# Reading an antibody interface on a YfcL family protein

The target is a YfcL family protein from Alteromonadaceae, or possibly one domain of it. The site covers a helical surface and the neighbouring C-terminal tail, and the binder is an antibody Fv.

Target sequence: MSHQQLEAFIQQAESQLDSVVDTGTDDELFIAGYLHGHFSLVVSQALSSEQASIETLDKLLCANLDSAFAQKELEPEDQQKVLLLWQSLVNNPSS

Starting design: VH: QVQLVQSGAEVKKPGASVKVSCKAFGYTFTSHNIHWVRQAPGQGLEWVGWINPSSGNTNYAQKFQGRVTMTRDTSISTAYMELSRLRSDDTAVYYCARTEEEKVMLGIWGQGTMVTVSS VL: DIQMTQSPSSVSASVGDRVTIACRASESITIILNWYQQRPGKAPQLLIYAASNLESGVPSRFSGSGSGTDFTLTINSLQPEDFATYYCQQSSGYRWTFGGGTKLEIK

The prefixes H: and L: mark the antibody's heavy and light chains, and unprefixed residues belong to the target. Numbering runs sequentially along each chain rather than by an antibody scheme. All structures here are predicted, and every binding outcome is computed from them rather than measured. Each trial mutates the incumbent, the best design so far.

## 1. L:S92M

In CDR-L3, L:S92 hydrogen-bonds to Q87 through its backbone. Does L:S92M give the target a stronger partner than the starting design?

Result: Yes, a stronger predicted partner, which becomes the incumbent. The methionine brushes D58, C62 and Q87, and the backbone bond to Q87 passes to L:G93. L:Y49 gains contact with L84, while some light-chain contacts with Q80 and L83 lapse. The longer, nonpolar side chain may help by reaching toward C62.

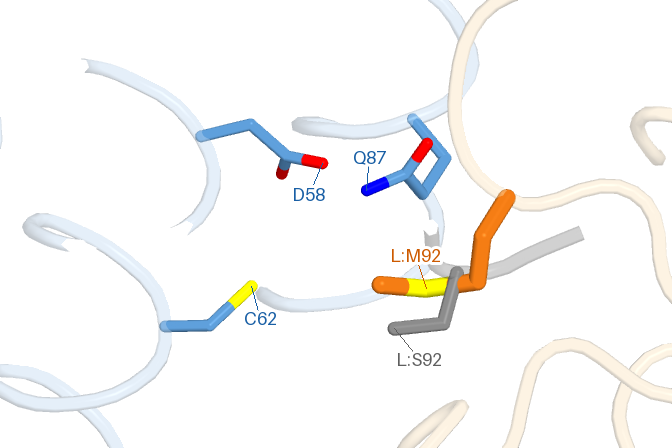
L:S92M beside D58, C62 and Q87, with the old side chain gray, the new one orange and target residues blue. Only one of the repeated predictions is pictured each time, with dashes for its possible hydrogen bonds; a bond that most other predictions lack is treated as absent in the text.

## 2. H:W50Y, H:N57Y and L:Y94G

H:W50 and H:N57 in CDR-H2 make no lasting target contact, while L:Y94 in CDR-L3 rests on I54 and V90. How does a variant with H:W50Y, H:N57Y and L:Y94G fare?

Result: It fares better in the prediction, and all three mutations carry forward. H:Y50 hydrogen-bonds to the N91 backbone, H:Y57 lies against P93, and L:G94 only grazes V90 and N91. Light-chain contacts with Q80 and L83 return. The tyrosines plausibly secure the helix end and tail, though no mutation can be credited alone.

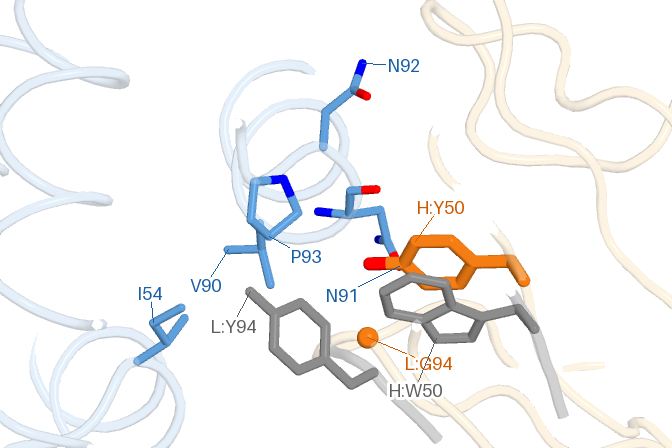
L:Y94G and H:W50Y with I54, V90, N91, N92 and P93.

## 3. H:N33Y, H:Y57W and L:G93L

H:N33 in CDR-H1 bonds to the N91 backbone, H:Y57 contacts P93, and the L:G93 backbone bonds to Q87. Do H:N33Y, H:Y57W and L:G93L compromise binding?

Result: Yes, predicted binding is severely compromised, and the incumbent stays. No reliable pose emerges, so contacts cannot explain the loss. All three residues grow, making crowding one possibility.

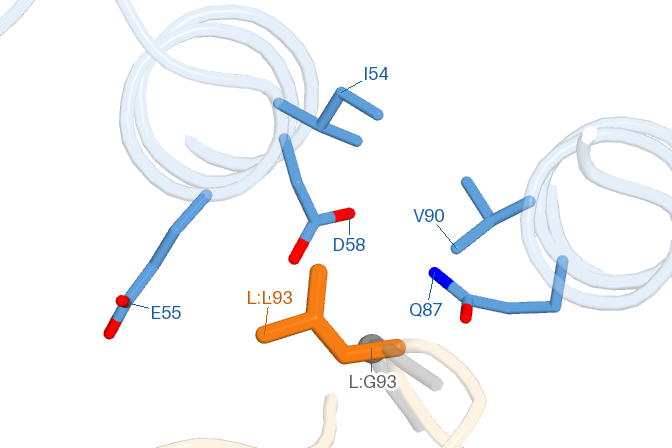
L:G93L with I54, E55, D58, Q87 and V90.

## 4. H:Y57M

The ring of H:Y57 sits against P93. If only H:Y57M is changed, how does affinity compare?

Result: Predicted affinity is lower than the incumbent's. The methionine leaves P93 and merely skims Q5. Aromatic rings often stack well on proline, and a flexible chain probably replaces that flat surface poorly.

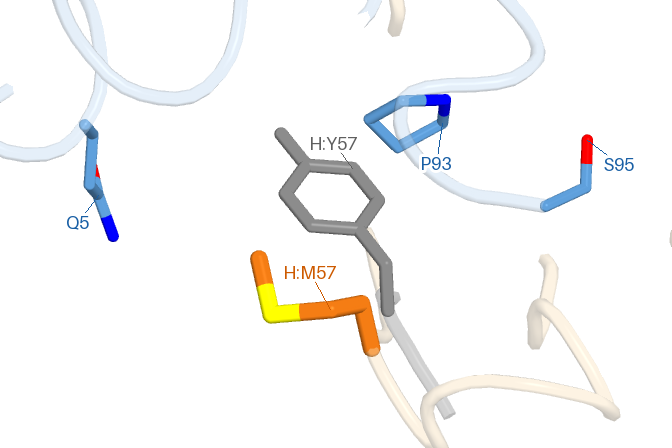
H:Y57M with Q5, P93 and S95.

## 5. H:Y50W, H:Y57D and L:I31L

H:Y50 bonds to the N91 backbone, H:Y57 meets P93, and L:I31 in CDR-L1 touches Q80 and L83. Is there any binding benefit from H:Y50W, H:Y57D and L:I31L?

Result: None; the set is a predicted liability and is dropped. H:W50 only brushes N91, H:D57 has no stable partner, and L:L31 keeps the isoleucine's contacts. The loss therefore seems likelier to come from the heavy chain.

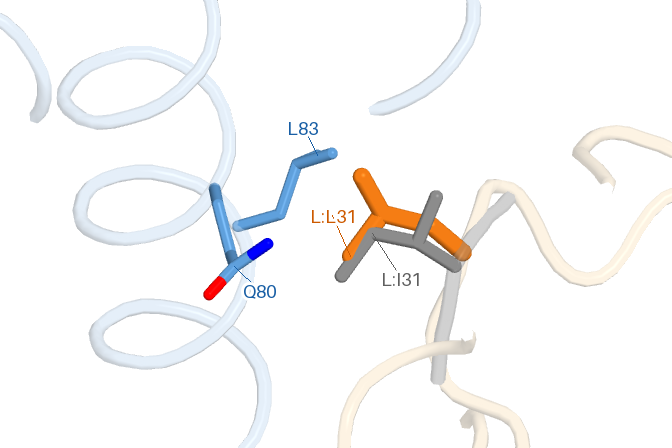
L:I31L with Q80 and L83.

## 6. H:S55W and H:E101S

H:S55 in CDR-H2 bonds to the P93 backbone and touches S94, while H:E101 in CDR-H3 grazes S88 and N92. Is H:S55W with H:E101S favourable or unfavourable for binding?

Result: Strongly unfavourable, as computed, so neither is kept. H:W55 meets A8 and bonds to S94, while H:S101 bonds to the N91 backbone and touches N92. However, the pose shifts, parting H:Y50 from its N91 bond, H:Y57 from P93 and L:I32 from L83. Accommodating the tryptophan may cost more than the new contacts return.

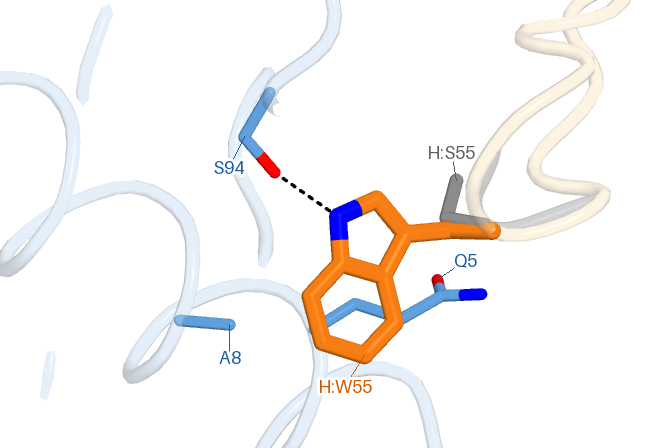
H:S55W with Q5, A8 and S94, the old binder overlaid on the new pose.

## 7. H:K103L and L:T30M

H:K103 in CDR-H3 lightly touches L84, and L:T30 in CDR-L1 rests on L83. Do H:K103L and L:T30M give the target a stronger partner?

Result: No, a much weaker predicted one, and the incumbent stands. H:L103 contacts S88 and N92, and L:M30 spans C62, D66, F69 and L83. Meanwhile H:V104 loses S88 and L:I32 loses L84. These central contacts may matter more than the added ones.

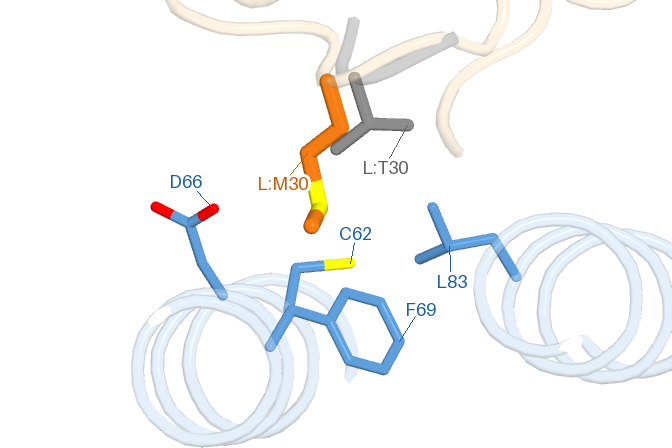
L:T30M with C62, D66, F69 and L83.

## 8. H:Y50W, H:E101Q and L:I32L

H:Y50 bonds to the N91 backbone, H:E101 skims S88 and N92, and L:I32 in CDR-L1 nestles against L83, L84 and Q87. How does the variant with H:Y50W, H:E101Q and L:I32L fare?

Result: It fares far worse in the prediction and is set aside. H:W50 trades the N91 bond for contact with P93. H:Q101 bonds to the S88 backbone and lies against S88 and N92, while L:L32 retains only Q87. Lost hydrophobic packing and the missing N91 bond could both contribute.

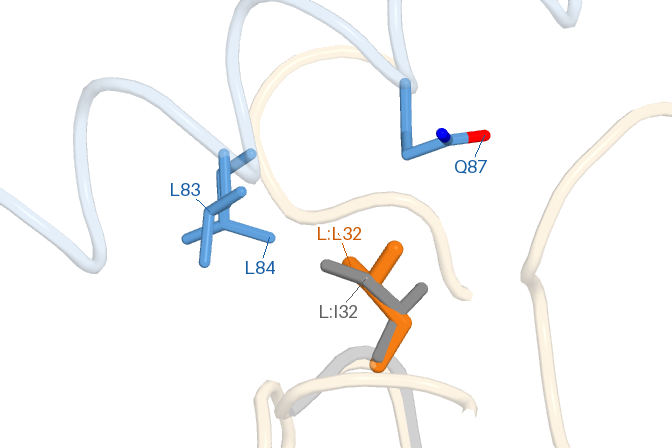
L:I32L with L83, L84 and Q87.

## 9. H:Y50F, H:S55T and L:S52T

H:Y50 and H:S55 bond to the backbones of N91 and P93 respectively, and L:S52 in CDR-L2 grazes Q80. Do H:Y50F, H:S55T and L:S52T compromise binding?

Result: Yes, modelled binding is compromised, so the incumbent remains. Lacking the hydroxyl, H:F50 only brushes N91, and H:T55 no longer holds the tail. A new hydrogen bond from L:T52 to Q80 apparently fails to compensate.

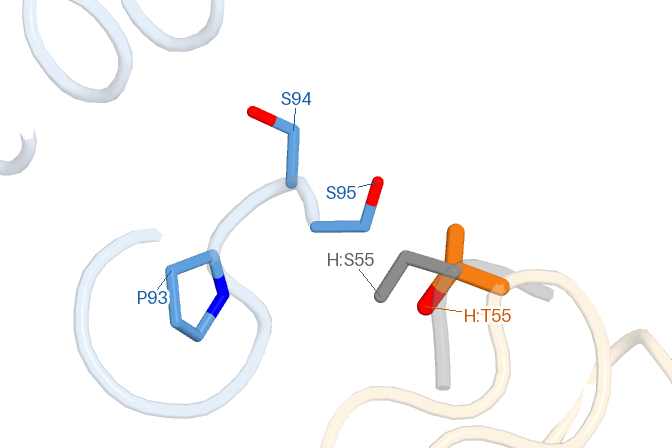
H:S55T with P93, S94 and S95.

## 10. L:I32T

L:I32 fits against L83, L84 and Q87. Imagine a binder differing from the incumbent only by L:I32T: how does its affinity compare?

Result: Expected affinity is lower, and isoleucine stays. Threonine keeps Q87 but loses both leucines, and L:I31 loses Q80. A smaller, more polar side chain probably covers this hydrophobic patch poorly. Leucine loses the same contacts in trial 8, suggesting that shape matters too.

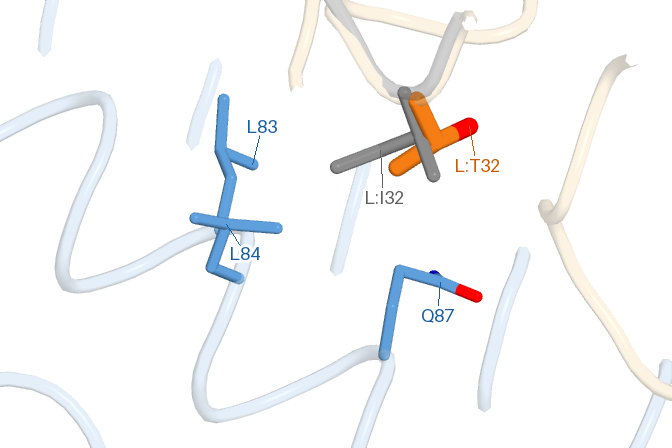
L:I32T with L83, L84 and Q87.

## 11. H:E101L

H:E101 makes only glancing contact with S88 and N92. Is there any binding benefit from H:E101L?

Result: No predicted benefit and no harm, so the incumbent is unchanged. Leucine settles against S88, N91 and N92. These residues are polar, which may be why extra nonpolar contact earns little.

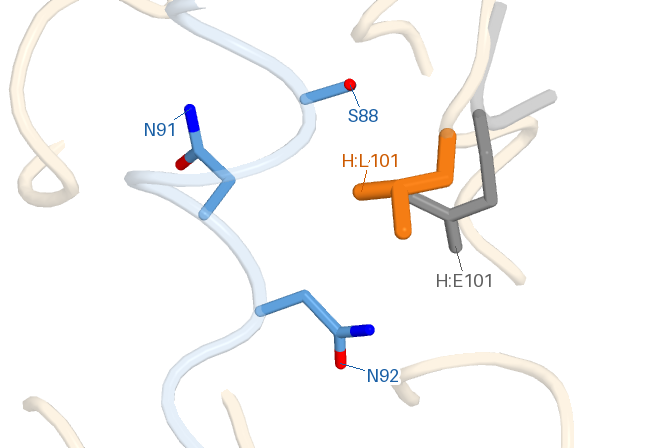
H:E101L with S88, N91 and N92.

## 12. H:Y50W and H:N52K

In CDR-H2, H:Y50 bonds to the N91 backbone and H:N52 to N92. Is H:Y50W with H:N52K favourable or unfavourable?

Result: Unfavourable for predicted binding, and the pair is dropped. H:W50 just reaches N91, and H:K52 lies against P93. H:V104 gains contact with N91, but both original hydrogen bonds disappear, as does the one from L:N53 to Q80. The new packing presumably offers too little in exchange.

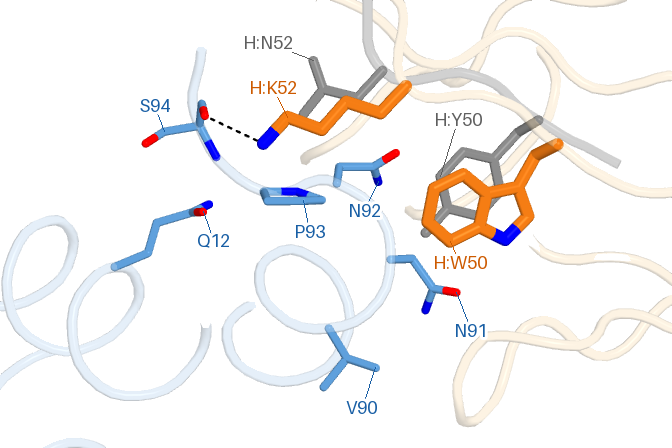
H:N52K and H:Y50W with Q12, V90, N91, N92, P93 and S94.

## 13. H:N52G and L:G94R

H:N52 bonds to N92, while L:G94 sits at the fringe of V90 and N91. Do H:N52G and L:G94R give the target a stronger partner?

Result: Yes, a stronger predicted partner and the new incumbent. L:R94 lies along V90 and hydrogen-bonds to its backbone, while H:G52 grazes P93. H:N33 and H:E101 now meet P93, and the L:G93 backbone gains a bond to N91. In exchange, H:Y50 and L:W96 lose their N91 bonds and H:Y57 leaves P93. Arginine may suit the exposed carbonyls at the helix end, and glycine may let the tail resettle, but their effects are not separated.

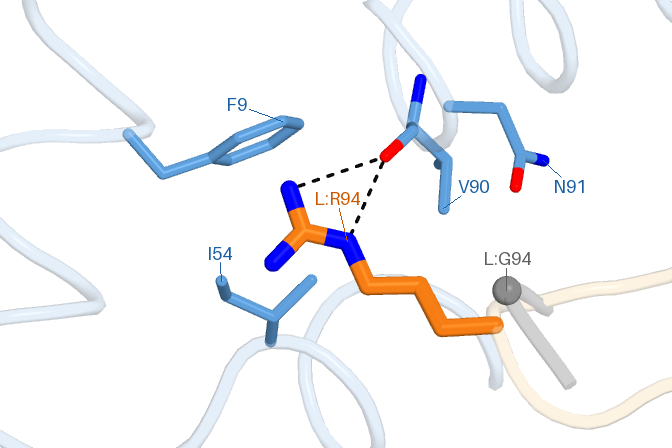
L:G94R with F9, I54, V90 and N91.

## 14. H:Y50S and L:A50V

H:Y50 now only skims N91, and L:A50 in CDR-L2 sits against L84. How does the variant with H:Y50S and L:A50V fare?

Result: It is predicted to fare far worse and is not kept. With no dependable pose, the cause is uncertain. Valine might crowd L84, or serine might leave a cavity where the ring supports nearby loops.

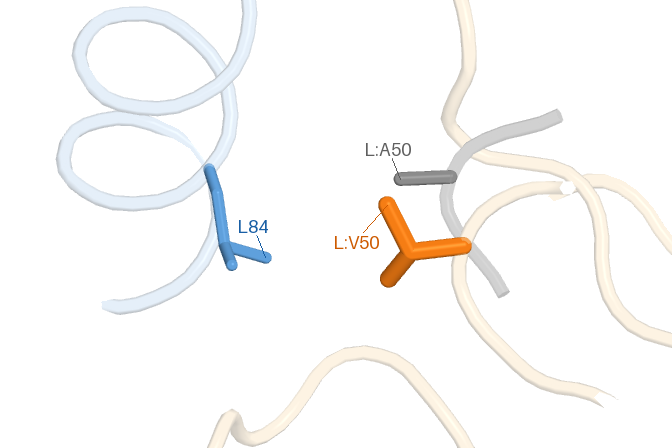
L:A50V with L84.

## 15. H:V104Q, L:I31Y and L:G93F

H:V104 in CDR-H3 contacts L84, Q87 and S88, L:I31 touches Q80 and L83, and the L:G93 backbone bonds to Q87 and N91. Do H:V104Q, L:I31Y and L:G93F compromise binding?

Result: Yes, computed binding is badly compromised, and the incumbent holds. The pose is too uncertain to read contacts from. Larger residues may not fit this closely against the helix, though none is tested alone.

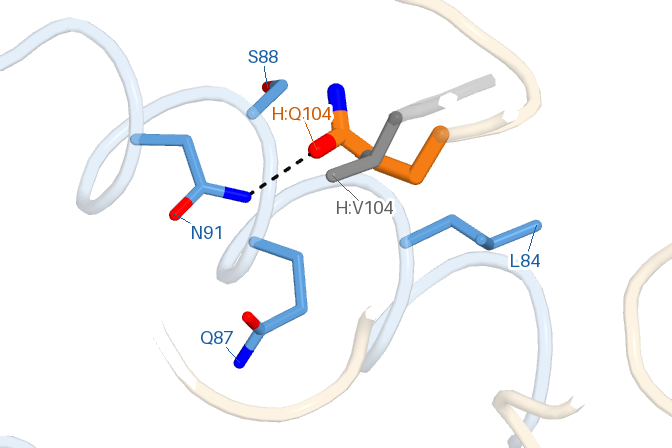
H:V104Q with L84, Q87, S88 and N91.

## Which design ranks highest?

The trial 13 variant ranks highest, with far better predicted binding than the start and a confidently modelled interface. Relative to the start, it carries H:W50Y, H:N52G, H:N57Y, L:S92M and L:Y94R.

Final design: VH: QVQLVQSGAEVKKPGASVKVSCKAFGYTFTSHNIHWVRQAPGQGLEWVGYIGPSSGYTNYAQKFQGRVTMTRDTSISTAYMELSRLRSDDTAVYYCARTEEEKVMLGIWGQGTMVTVSS VL: DIQMTQSPSSVSASVGDRVTIACRASESITIILNWYQQRPGKAPQLLIYAASNLESGVPSRFSGSGSGTDFTLTINSLQPEDFATYYCQQSMGRRWTFGGGTKLEIK

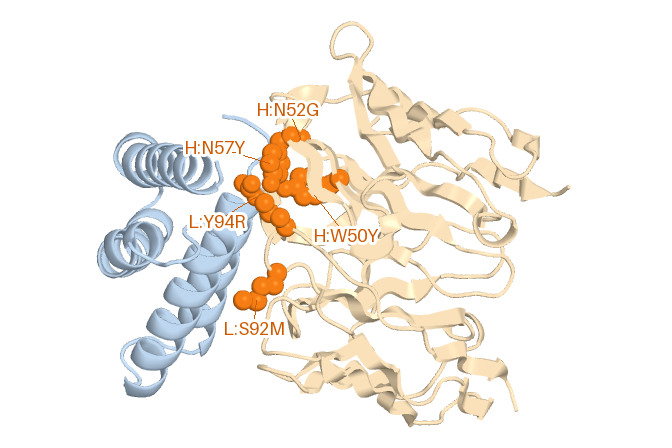
The whole final complex, with the target pale blue, the binder pale orange and side chains that differ from the start as orange spheres.

## What does this target want from a binder?

The predictions favour compact nonpolar side chains over L83 and L84, supplied by L:I31, L:I32, L:A50 and H:V104, with the L:Y49 ring alongside. The clearest evidence is for isoleucine at L:32. Nearby, they favour methionine at L:92, against C62, and the final model includes a salt bridge from L:E27 to K59.

Toward the helix end, the favoured design relies on hydrogen bonds involving backbone: H:N33 to N91, L:G93 to Q87 and N91, and L:R94 to V90. That arginine is supported only in combination with glycine at H:52. The best variants also keep tyrosines at H:50 and H:57, although their contacts vary with their neighbours.

The predictions argue against uncovering L83 and L84 or trading central packing for extra contacts elsewhere. More tentatively, since the evidence comes from combined mutations, they disfavour tryptophan at H:50 and added bulk at H:33, H:55, H:104, L:50 and L:93.